User: The target is a response regulator from Pseudomonas.

Target sequence: MNDLFYPTVLVAEDDPALRALAAAALEDLGIQVRTAGSADEAYVLLKAERFSLLLTDVVMPGALDGWELSWLAHELDPAMALIVTSGYHDRLNDKLPPGAMFLPKPWTLDALYALVGGSEQASA

Starting minibinder: MSEFLEVLEGIAKRVIDVFEARGDHKAARRFKRHFRVYARALRRLGDDTFEEEFPLYGGDFYEAIADAAEDDPSLYDAIIEKLEEALRRR

Structure prediction before any mutation:
């Protein structure tokens, strides 16, 4: 097991079961994971710590939403990768920071792994 | 550990055994990873939250059951009944 693509990840998700599932999946890959139940909490963590990737839901309680969080995260660290999750009918392409990745809900474990683990060619 | 996790573990072992007996080692390995993740998520929550919502978030687990029992409706029914009984115990 060599270097991880994303050794440290922040998961911003208000649903405790989805938050736990995402964290467990990422931890299974050896990733260090922090979690937040709101965009406001996630933003506090982003200012206090460095992360290689933010995985954020669009719909979360608080003063900020996931769209705003994604842009604030990009402004804080343009090198940090971003995955945005959203519901079935959302239109996201015009609202995301450059280079953001999209993981539509309901997402599968294999779809998440494909985004954070990279391809076999990348790890060769 | 929780009684629900013990039920899931028993089901997972049976599903894995079916995949391996039919030579589908890729499905067995993929499902072993999925189960490990579900078990970790359950331990992280520690209590009833993930258990209550498992029908919503356990889709990969349900798909593996359906795949393993594809040609065996009585196996499917037996596994689902055991899972549903465990969910009702709350």
């Amino acid at each position: 097991m060599n270097d991880l693509f994303y050794p440290t990840v922040l998961v911003a998700e208000d649903d405790p079961a989805l938050r736990a599932l995402a964290a467990a999946a990422l931890e299974d890959l050896g990733i260090q994971v922090r979690t937040a139940g709101s965009a406001d909490e996630a933003y506090v963590l982003l200012k206090a710590e460095r992360f290689s990737l933010l995985l954020t839901d669009v719909v979360m309680p608080g003063a900020l939403d996931g769209w705003e969080l994604s842009w604030l995260a990009h402004e804080l660290d343009p090198a940090m990768a971003l995955i945005v999750t959203s519901g079935y009918h959302d239109r996201l392409n015009d609202k995301l920071p450059p280079g953001a990745m999209f993981l539509p809900k309901p997402w599968t474990l294999d779809a998440l792994y494909a985004l954070v683990g990279g391809s076999e060619q990348a790890s060769a | 550990m929780s009684e629900f996790l013990e039920v899931l573990e028993g089901i997972a072992k049976r599903v894995i055994d079916v995949f391996e007996a039919r030579g589908d080692h890729k499905a067995a390995r993929r499902f072993k990873r999925h189960f490990r993740v579900y078990a970790r998520a359950l331990r992280r929550l520690g209590d009833d939250t993930f258990e209550e919502e498992f029908p919503l978030y356990g889709g990969d687990f349900y798909e593996a059951i359906a795949d393993a029992a594809e040609d065996d409706p009585s196996l499917y029914d037996a596994i689902i009944e055991k899972l549903e009984e465990a969910l009702r115990r709350r």

All structures and outcomes here come from computational predictions of the binding interface, not from measurements.

The first design mutates the binder with Arg33Asn, Arg44Tyr and Tyr57Phe. Arg33 rests on target Tyr113, Arg44 meets target Ala20 and Glu27, and Tyr57 hydrogen-bonds to target Asp15 while touching Ala17 and Leu18. What happens?

Advisor: The combination is predicted to be deleterious, so the starting design remains the running best. Asn33 loses contact, and Phe57, lacking a hydroxyl, only grazes target Ala17. Tyr44 lies along the target helix but trades the Glu27 salt bridge for a hydrogen bond. The weakened polar pairings may outweigh that extra packing.

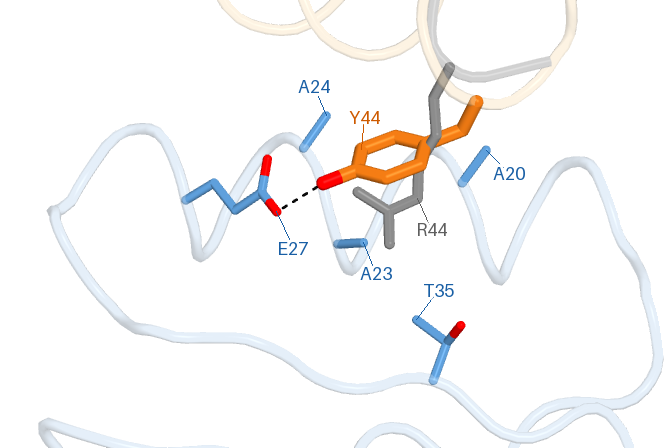
Arg44Tyr near target Ala20, Ala23, Ala24 and Glu27, with the old side chain gray, the new one orange and target residues blue. Throughout, dashed lines are the polar contacts of just the one model drawn; the text goes by what most predictions agree on, which may be fewer bonds.

User: What about Arg33Gln, Val37Met and Tyr57Phe? Val37, on the binder's second helix, sits against target Ala24, Ala25, Asp28 and Leu109.

Advisor: A large loss is predicted. No reliable binding arrangement emerges, so the new contacts are unknown and the cause cannot be assigned.

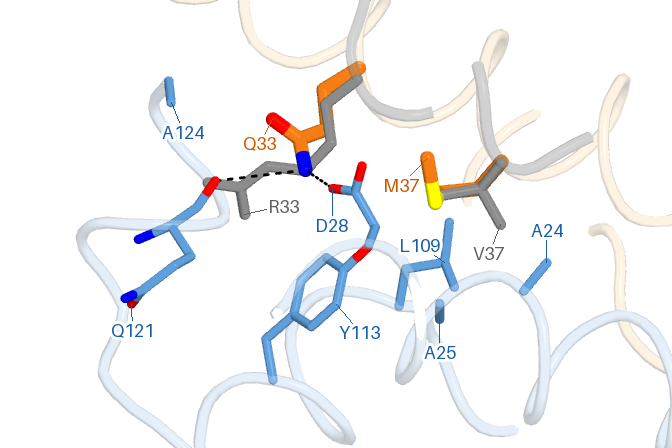
Val37Met and Arg33Gln near target Ala24, Asp28, Leu109 and Tyr113.

User: And Arg36Glu, Val37Leu and Thr49Asp? Arg36 forms a salt bridge with target Asp28, while Thr49 brushes target Pro16.

Advisor: These are expected to hurt. Leu37 keeps valine's partners and Asp49 stays peripheral, but Glu36 loses the bridge. Although binder Arg33 takes over that pairing, Arg40 separates from target Glu27. An acid probably suits this acidic stretch poorly.

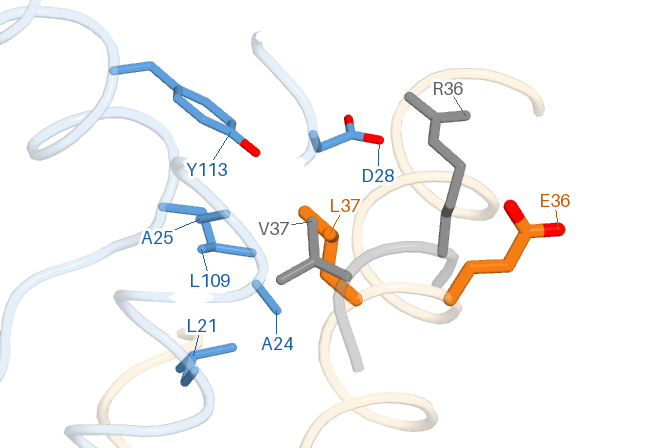
Val37Leu and Arg36Glu near target Ala24, Ala25, Asp28 and Leu109.

User: How about Arg33Gln, Arg40Lys and Thr49Glu? Arg40 lies on target Ala24 and forms a salt bridge with Glu27.

Advisor: This design is predicted to boost binding and becomes the running best. Gln33 retains target Tyr113, Lys40 keeps the bridge while also packing against Glu27, and the longer Glu49 reaches target Pro16. Binder Phe50 shifts onto target Leu21, and Tyr57 onto target Pro106 and Trp107. Better nonpolar packing may explain the gain, though no mutation can be credited alone.

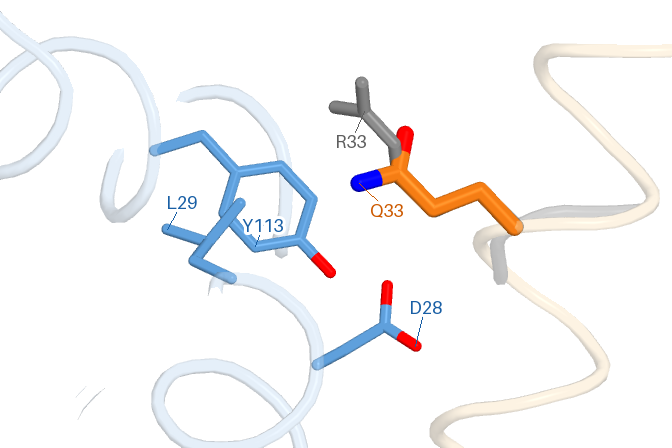
Arg33Gln near target Asp28, Leu29 and Tyr113.

User: With those carried forward, what do Val37Ile, Arg44Leu and Glu49Asn do? They alter the valine against target Leu109, a bridge to target Glu27 and the contact with target Pro16.

Advisor: They are predicted to be very harmful. Ile37 adds target Tyr113 to valine's partners, but Leu44 disengages and Asn49 merely skims target Ala17. Losing the salt bridge and the proline contact plausibly costs more than isoleucine offers.

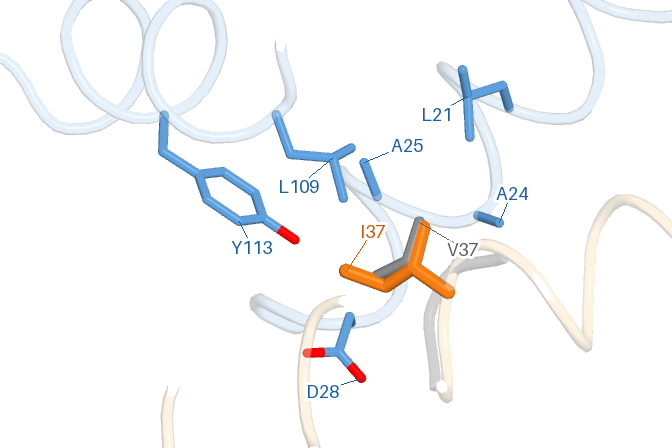
Val37Ile near target Ala24, Ala25, Leu109 and Tyr113.

User: Consider Phe31Met, Gly46Asp and Ala64Ser, in the second helix, the following loop and the third helix. None of the old residues has a lasting target contact.

Advisor: The set is predicted to be beneficial and joins the running best. The new residues also stay off the target, yet binder Asp60 gains packing on target Thr108 and Asp110, plus a hydrogen bond to the Asp110 backbone. The effect is presumably indirect, perhaps through how the binder's helices settle.

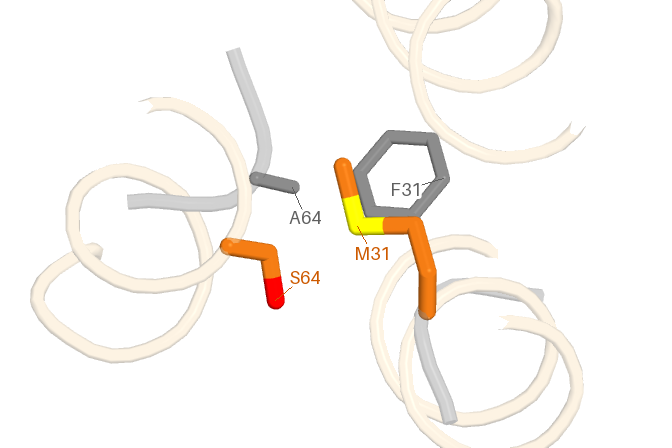
Phe31Met and Ala64Ser, with no target residue close enough to be drawn.

User: Next come Glu9Arg, Glu53Asn and Ala78Arg. Only Glu53 touches the target, resting on Ala17 close to the like-charged Asp15.

Advisor: A loss is predicted. None of the new residues engages the target. Binder Tyr57 leaves target Pro106 and Trp107 for Asp15 and Ala17, and Asp60 loses packing on target Asp110. Despite the apparent repulsion, Glu53 may help position its neighbors.

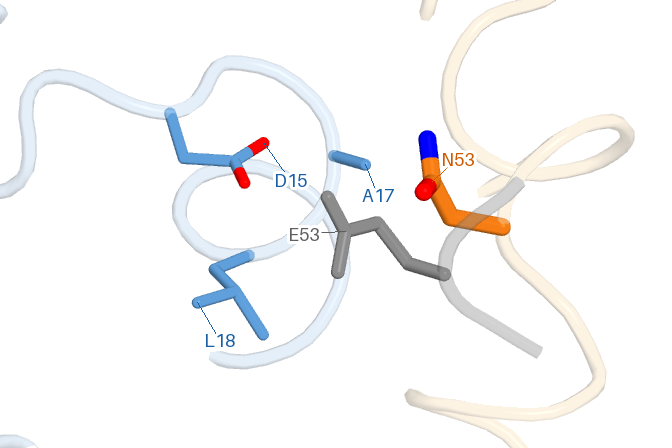
Glu53Asn near target Asp15, Ala17 and Leu18.

User: What if Glu53Asn comes with Ala27Arg and Glu84His, both at binder positions without target contacts?

Advisor: That is also expected to hurt. Asn53 disengages, and binder Tyr57 again exchanges target Pro106 and Trp107 for a hydrogen bond to Asp15. Seeing this with different companions points toward the shared mutation.

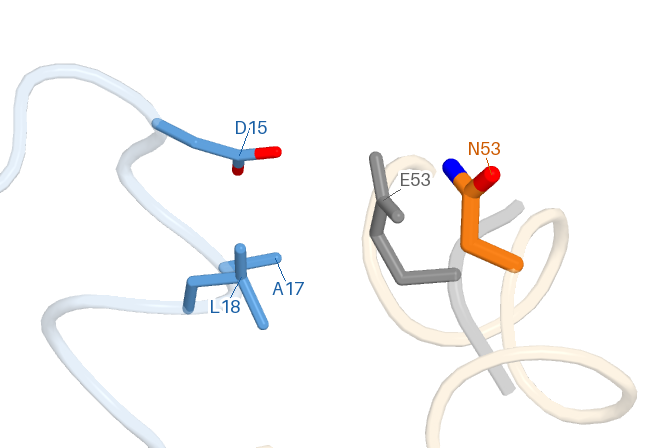
Glu53Asn beside target Asp15, Ala17 and Leu18.

User: And Leu5Lys, Lys26Arg and Phe61Leu? Lys26 grazes target Glu120, and the others have no stable contact.

Advisor: These are predicted to diminish binding. Arg26 only brushes target Glu120 and Gln121, while binder Gln33 loses a hydrogen bond to target Asp28 and Asp60 loses packing on target Asp110. The mutated residues' own contacts do not explain this, though changing Leu5 and Phe61 might disturb the binder's fold.

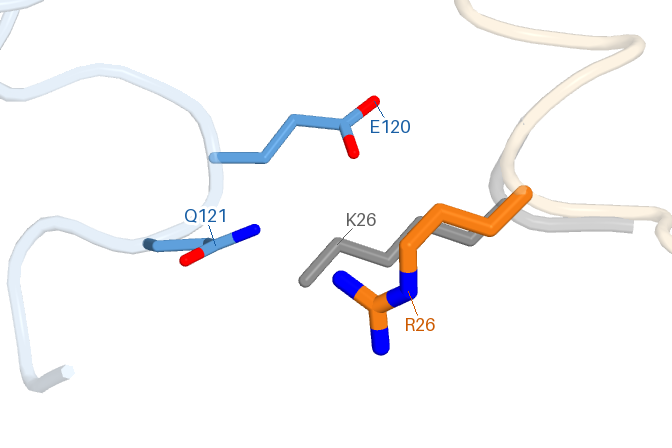
Lys26Arg near target Glu120 and Gln121.

User: What about Leu45Phe, Glu53Asn and Ala69Phe? Leu45, in the loop, covers target Pro16, Ala17 and Ala20, whereas Ala69 makes no contact.

Advisor: The prediction is deleterious. Phe45 loses target Ala20, Asn53 makes only glancing contact, and Phe69 makes none. Binder Glu49 also approaches the like-charged target Asp15. A flat ring may fit this patch less well than leucine.

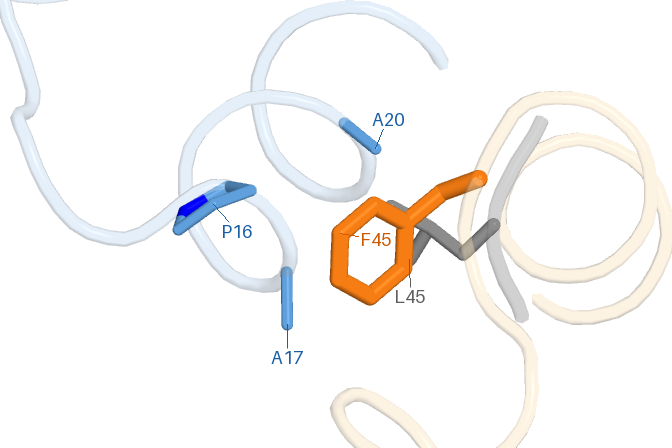
Leu45Phe near target Pro16, Ala17 and Ala20.

User: Suppose Leu45Phe and Glu53Asn come with Glu6Ala, at a first-helix position with no target contact.

Advisor: This too is predicted to be harmful. Phe45 again misses target Ala20, binder Glu49 nears target Asp15, and Tyr57 leaves target Pro106 and Trp107. Because Asn53 accompanies it both times, phenylalanine's own cost is uncertain.

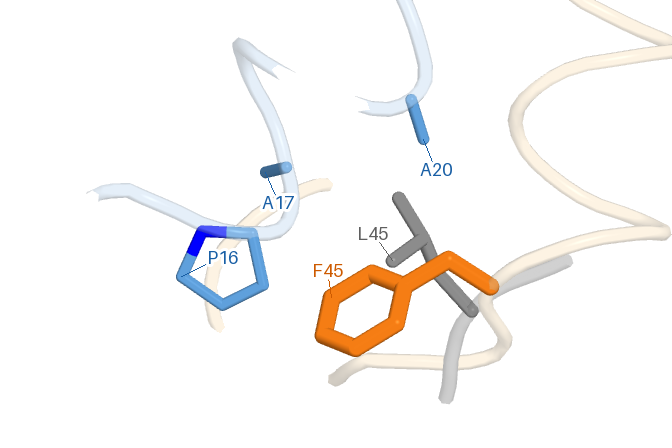
Leu45Phe beside target Pro16, Ala17 and Ala20.

User: How do Leu45Asn, Leu56Phe and Tyr57Lys fare? Leu56 skims target Pro106, and Tyr57 packs against target Leu18, Leu21, Pro106 and Trp107.

Advisor: They are expected to hurt. Asn45 keeps only target Pro16, Phe56 has no lasting contact, and Lys57 keeps only target Leu18. Polar and charged replacements probably cover these nonpolar surfaces poorly.

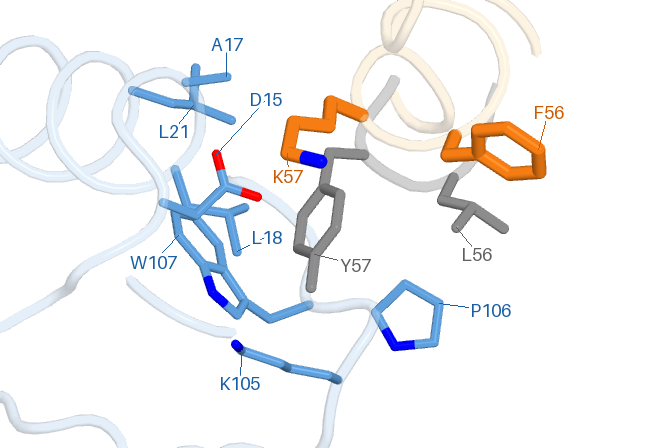
Tyr57Lys and Leu56Phe near target Leu18, Leu21, Pro106 and Trp107.

User: What of Lys40Arg, Ala41Val and Asp60Met? Lys40 pairs with target Glu27, Ala41 sits on target Ala20 and Leu21, and Asp60 hydrogen-bonds to the target backbone at Leu109 and Asp110.

Advisor: Together they give a predicted loss. Arg40 swaps the salt bridge for a hydrogen bond to target Ala24's backbone, and Val41 gains no partners. Met60 touches target Thr108 and Asp110 but loses the hydrogen bonds. Aspartate suits backbone NH groups at the start of a helix, which may outweigh its repulsion from Asp110.

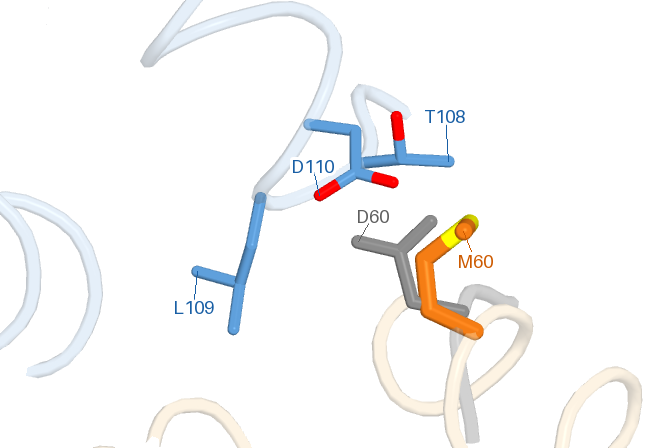
Asp60Met near target Thr108, Leu109 and Asp110.

User: And Arg29Gln, Arg36Ala and Glu53Tyr? Arg29 has no stable contact, Arg36 bridges to target Asp28, and Glu53 rests on target Ala17.

Advisor: Binding is predicted to diminish. Tyr53 hydrogen-bonds to target Asp15 and packs on it, Ala17 and Leu18, but Gln29 and Ala36 make no contact. The missing salt bridge could be masking a useful tyrosine, though nothing here separates the two.

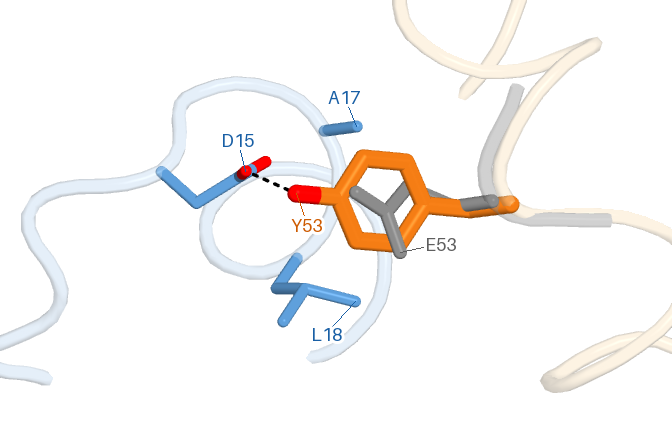
Glu53Tyr near target Asp15, Ala17 and Leu18.

User: What about Lys40Arg, Tyr57Phe and Asp60Ala, which alter the partners of target Glu27, Trp107 and the Leu109 backbone?

Advisor: They are predicted to be strongly deleterious. Arg40 preserves lysine's contacts this time, but Phe57 retains only target Leu21 and Ala60 detaches. Binder Phe50 also leaves target Leu21. The likely cause is a loosened third helix.

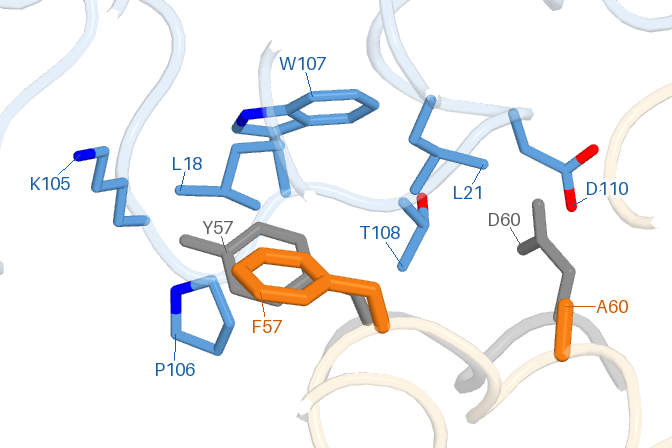
Tyr57Phe and Asp60Ala near target Leu21, Pro106, Trp107 and Asp110.

User: Consider Gln33Val, Arg36Lys and Tyr57His. Gln33 touches target Tyr113 and, like Arg36, binds target Asp28, while Tyr57 spans target Leu18 and Trp107.

Advisor: These are expected to hurt considerably. Lys36 keeps the salt bridge, but Val33 cannot make glutamine's hydrogen bond, and His57 holds only target Leu18. Binder Phe50 and Asp60 lose contacts too. Histidine may be too small and polar to replace tyrosine.

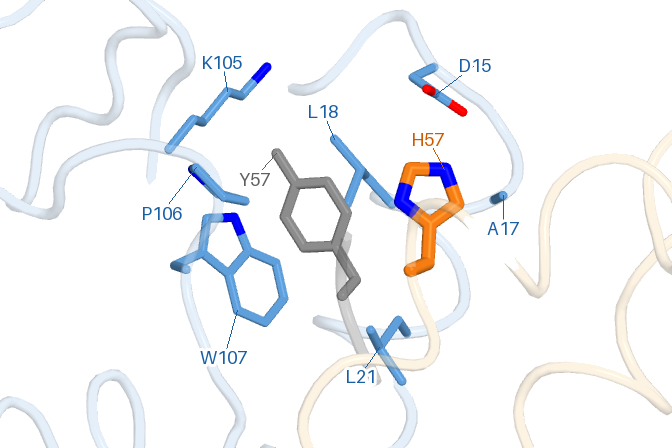
Tyr57His near target Leu18, Leu21, Pro106 and Trp107.

User: And Arg36Ser, Tyr38Arg and Tyr57Phe? Alongside the partners of target Asp28 and Trp107, this changes Tyr38, which lies on target Leu21 and Leu109.

Advisor: The predicted loss is large. Ser36 drops the bridge, Arg38 only grazes target Leu21, and Phe57 again touches Leu21 alone. Putting a charge against the leucines probably compounds the other losses.

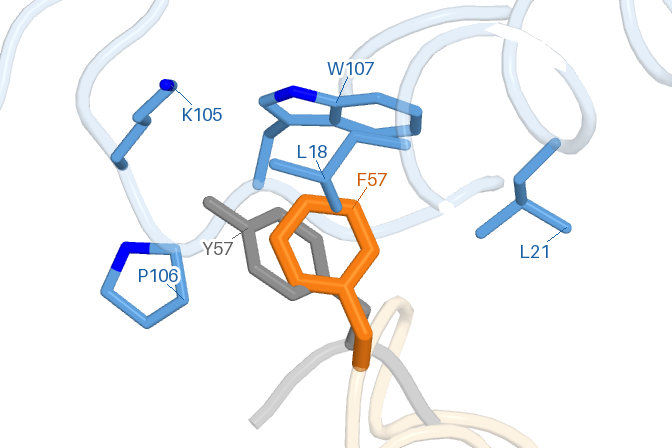
Tyr57Phe near target Leu18, Leu21, Pro106 and Trp107.

User: Which design is best overall?

Advisor: It is the one carrying Phe31Met, Arg33Gln, Arg40Lys, Gly46Asp, Thr49Glu and Ala64Ser. It is predicted to bind far better than the starting design, with a confidently modelled interface.

Final sequence: MSEFLEVLEGIAKRVIDVFEARGDHKAARRMKQHFRVYAKALRRLDDDEFEEEFPLYGGDFYESIADAAEDDPSLYDAIIEKLEEALRRR

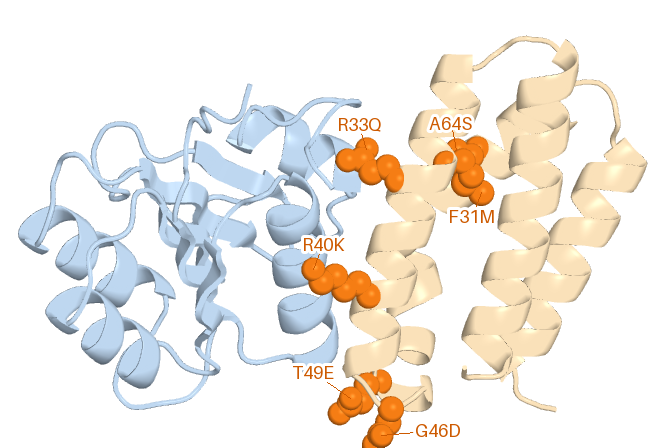
The whole final complex, with the target pale blue, the binder pale orange and side chains that differ from the start as orange spheres.

User: What does this target want from a binder?

Advisor: The predictions favor a nonpolar center with well-matched polar edges. Compact binder Val37 and Ala41, together with Tyr38, Leu45 and Phe50, cover the target's alanine-rich helix, including Leu21, and nearby Leu109. Binder Tyr57 reaches target Leu18, Leu21, Pro106 and Trp107.

Around them, the predictions favor positive side chains at binder positions 36, 40 and 44, facing target Asp28 and Glu27, and Gln33 between target Asp28 and Tyr113. Binder Arg30 and His34 engage target Asp110, Asp60 binds the adjoining backbone, and Glu49 and Glu53 rest on target Pro16 and Ala17.

They disfavor replacing binder Tyr57, even with phenylalanine, enlarging Val37, removing the salt bridges, or putting charges on the nonpolar patch. Designs that replace Glu53 or Asp60 also fare worse, despite the like charges nearby. Since every mutation comes with others, these preferences are inferences, firmest where a pattern recurs.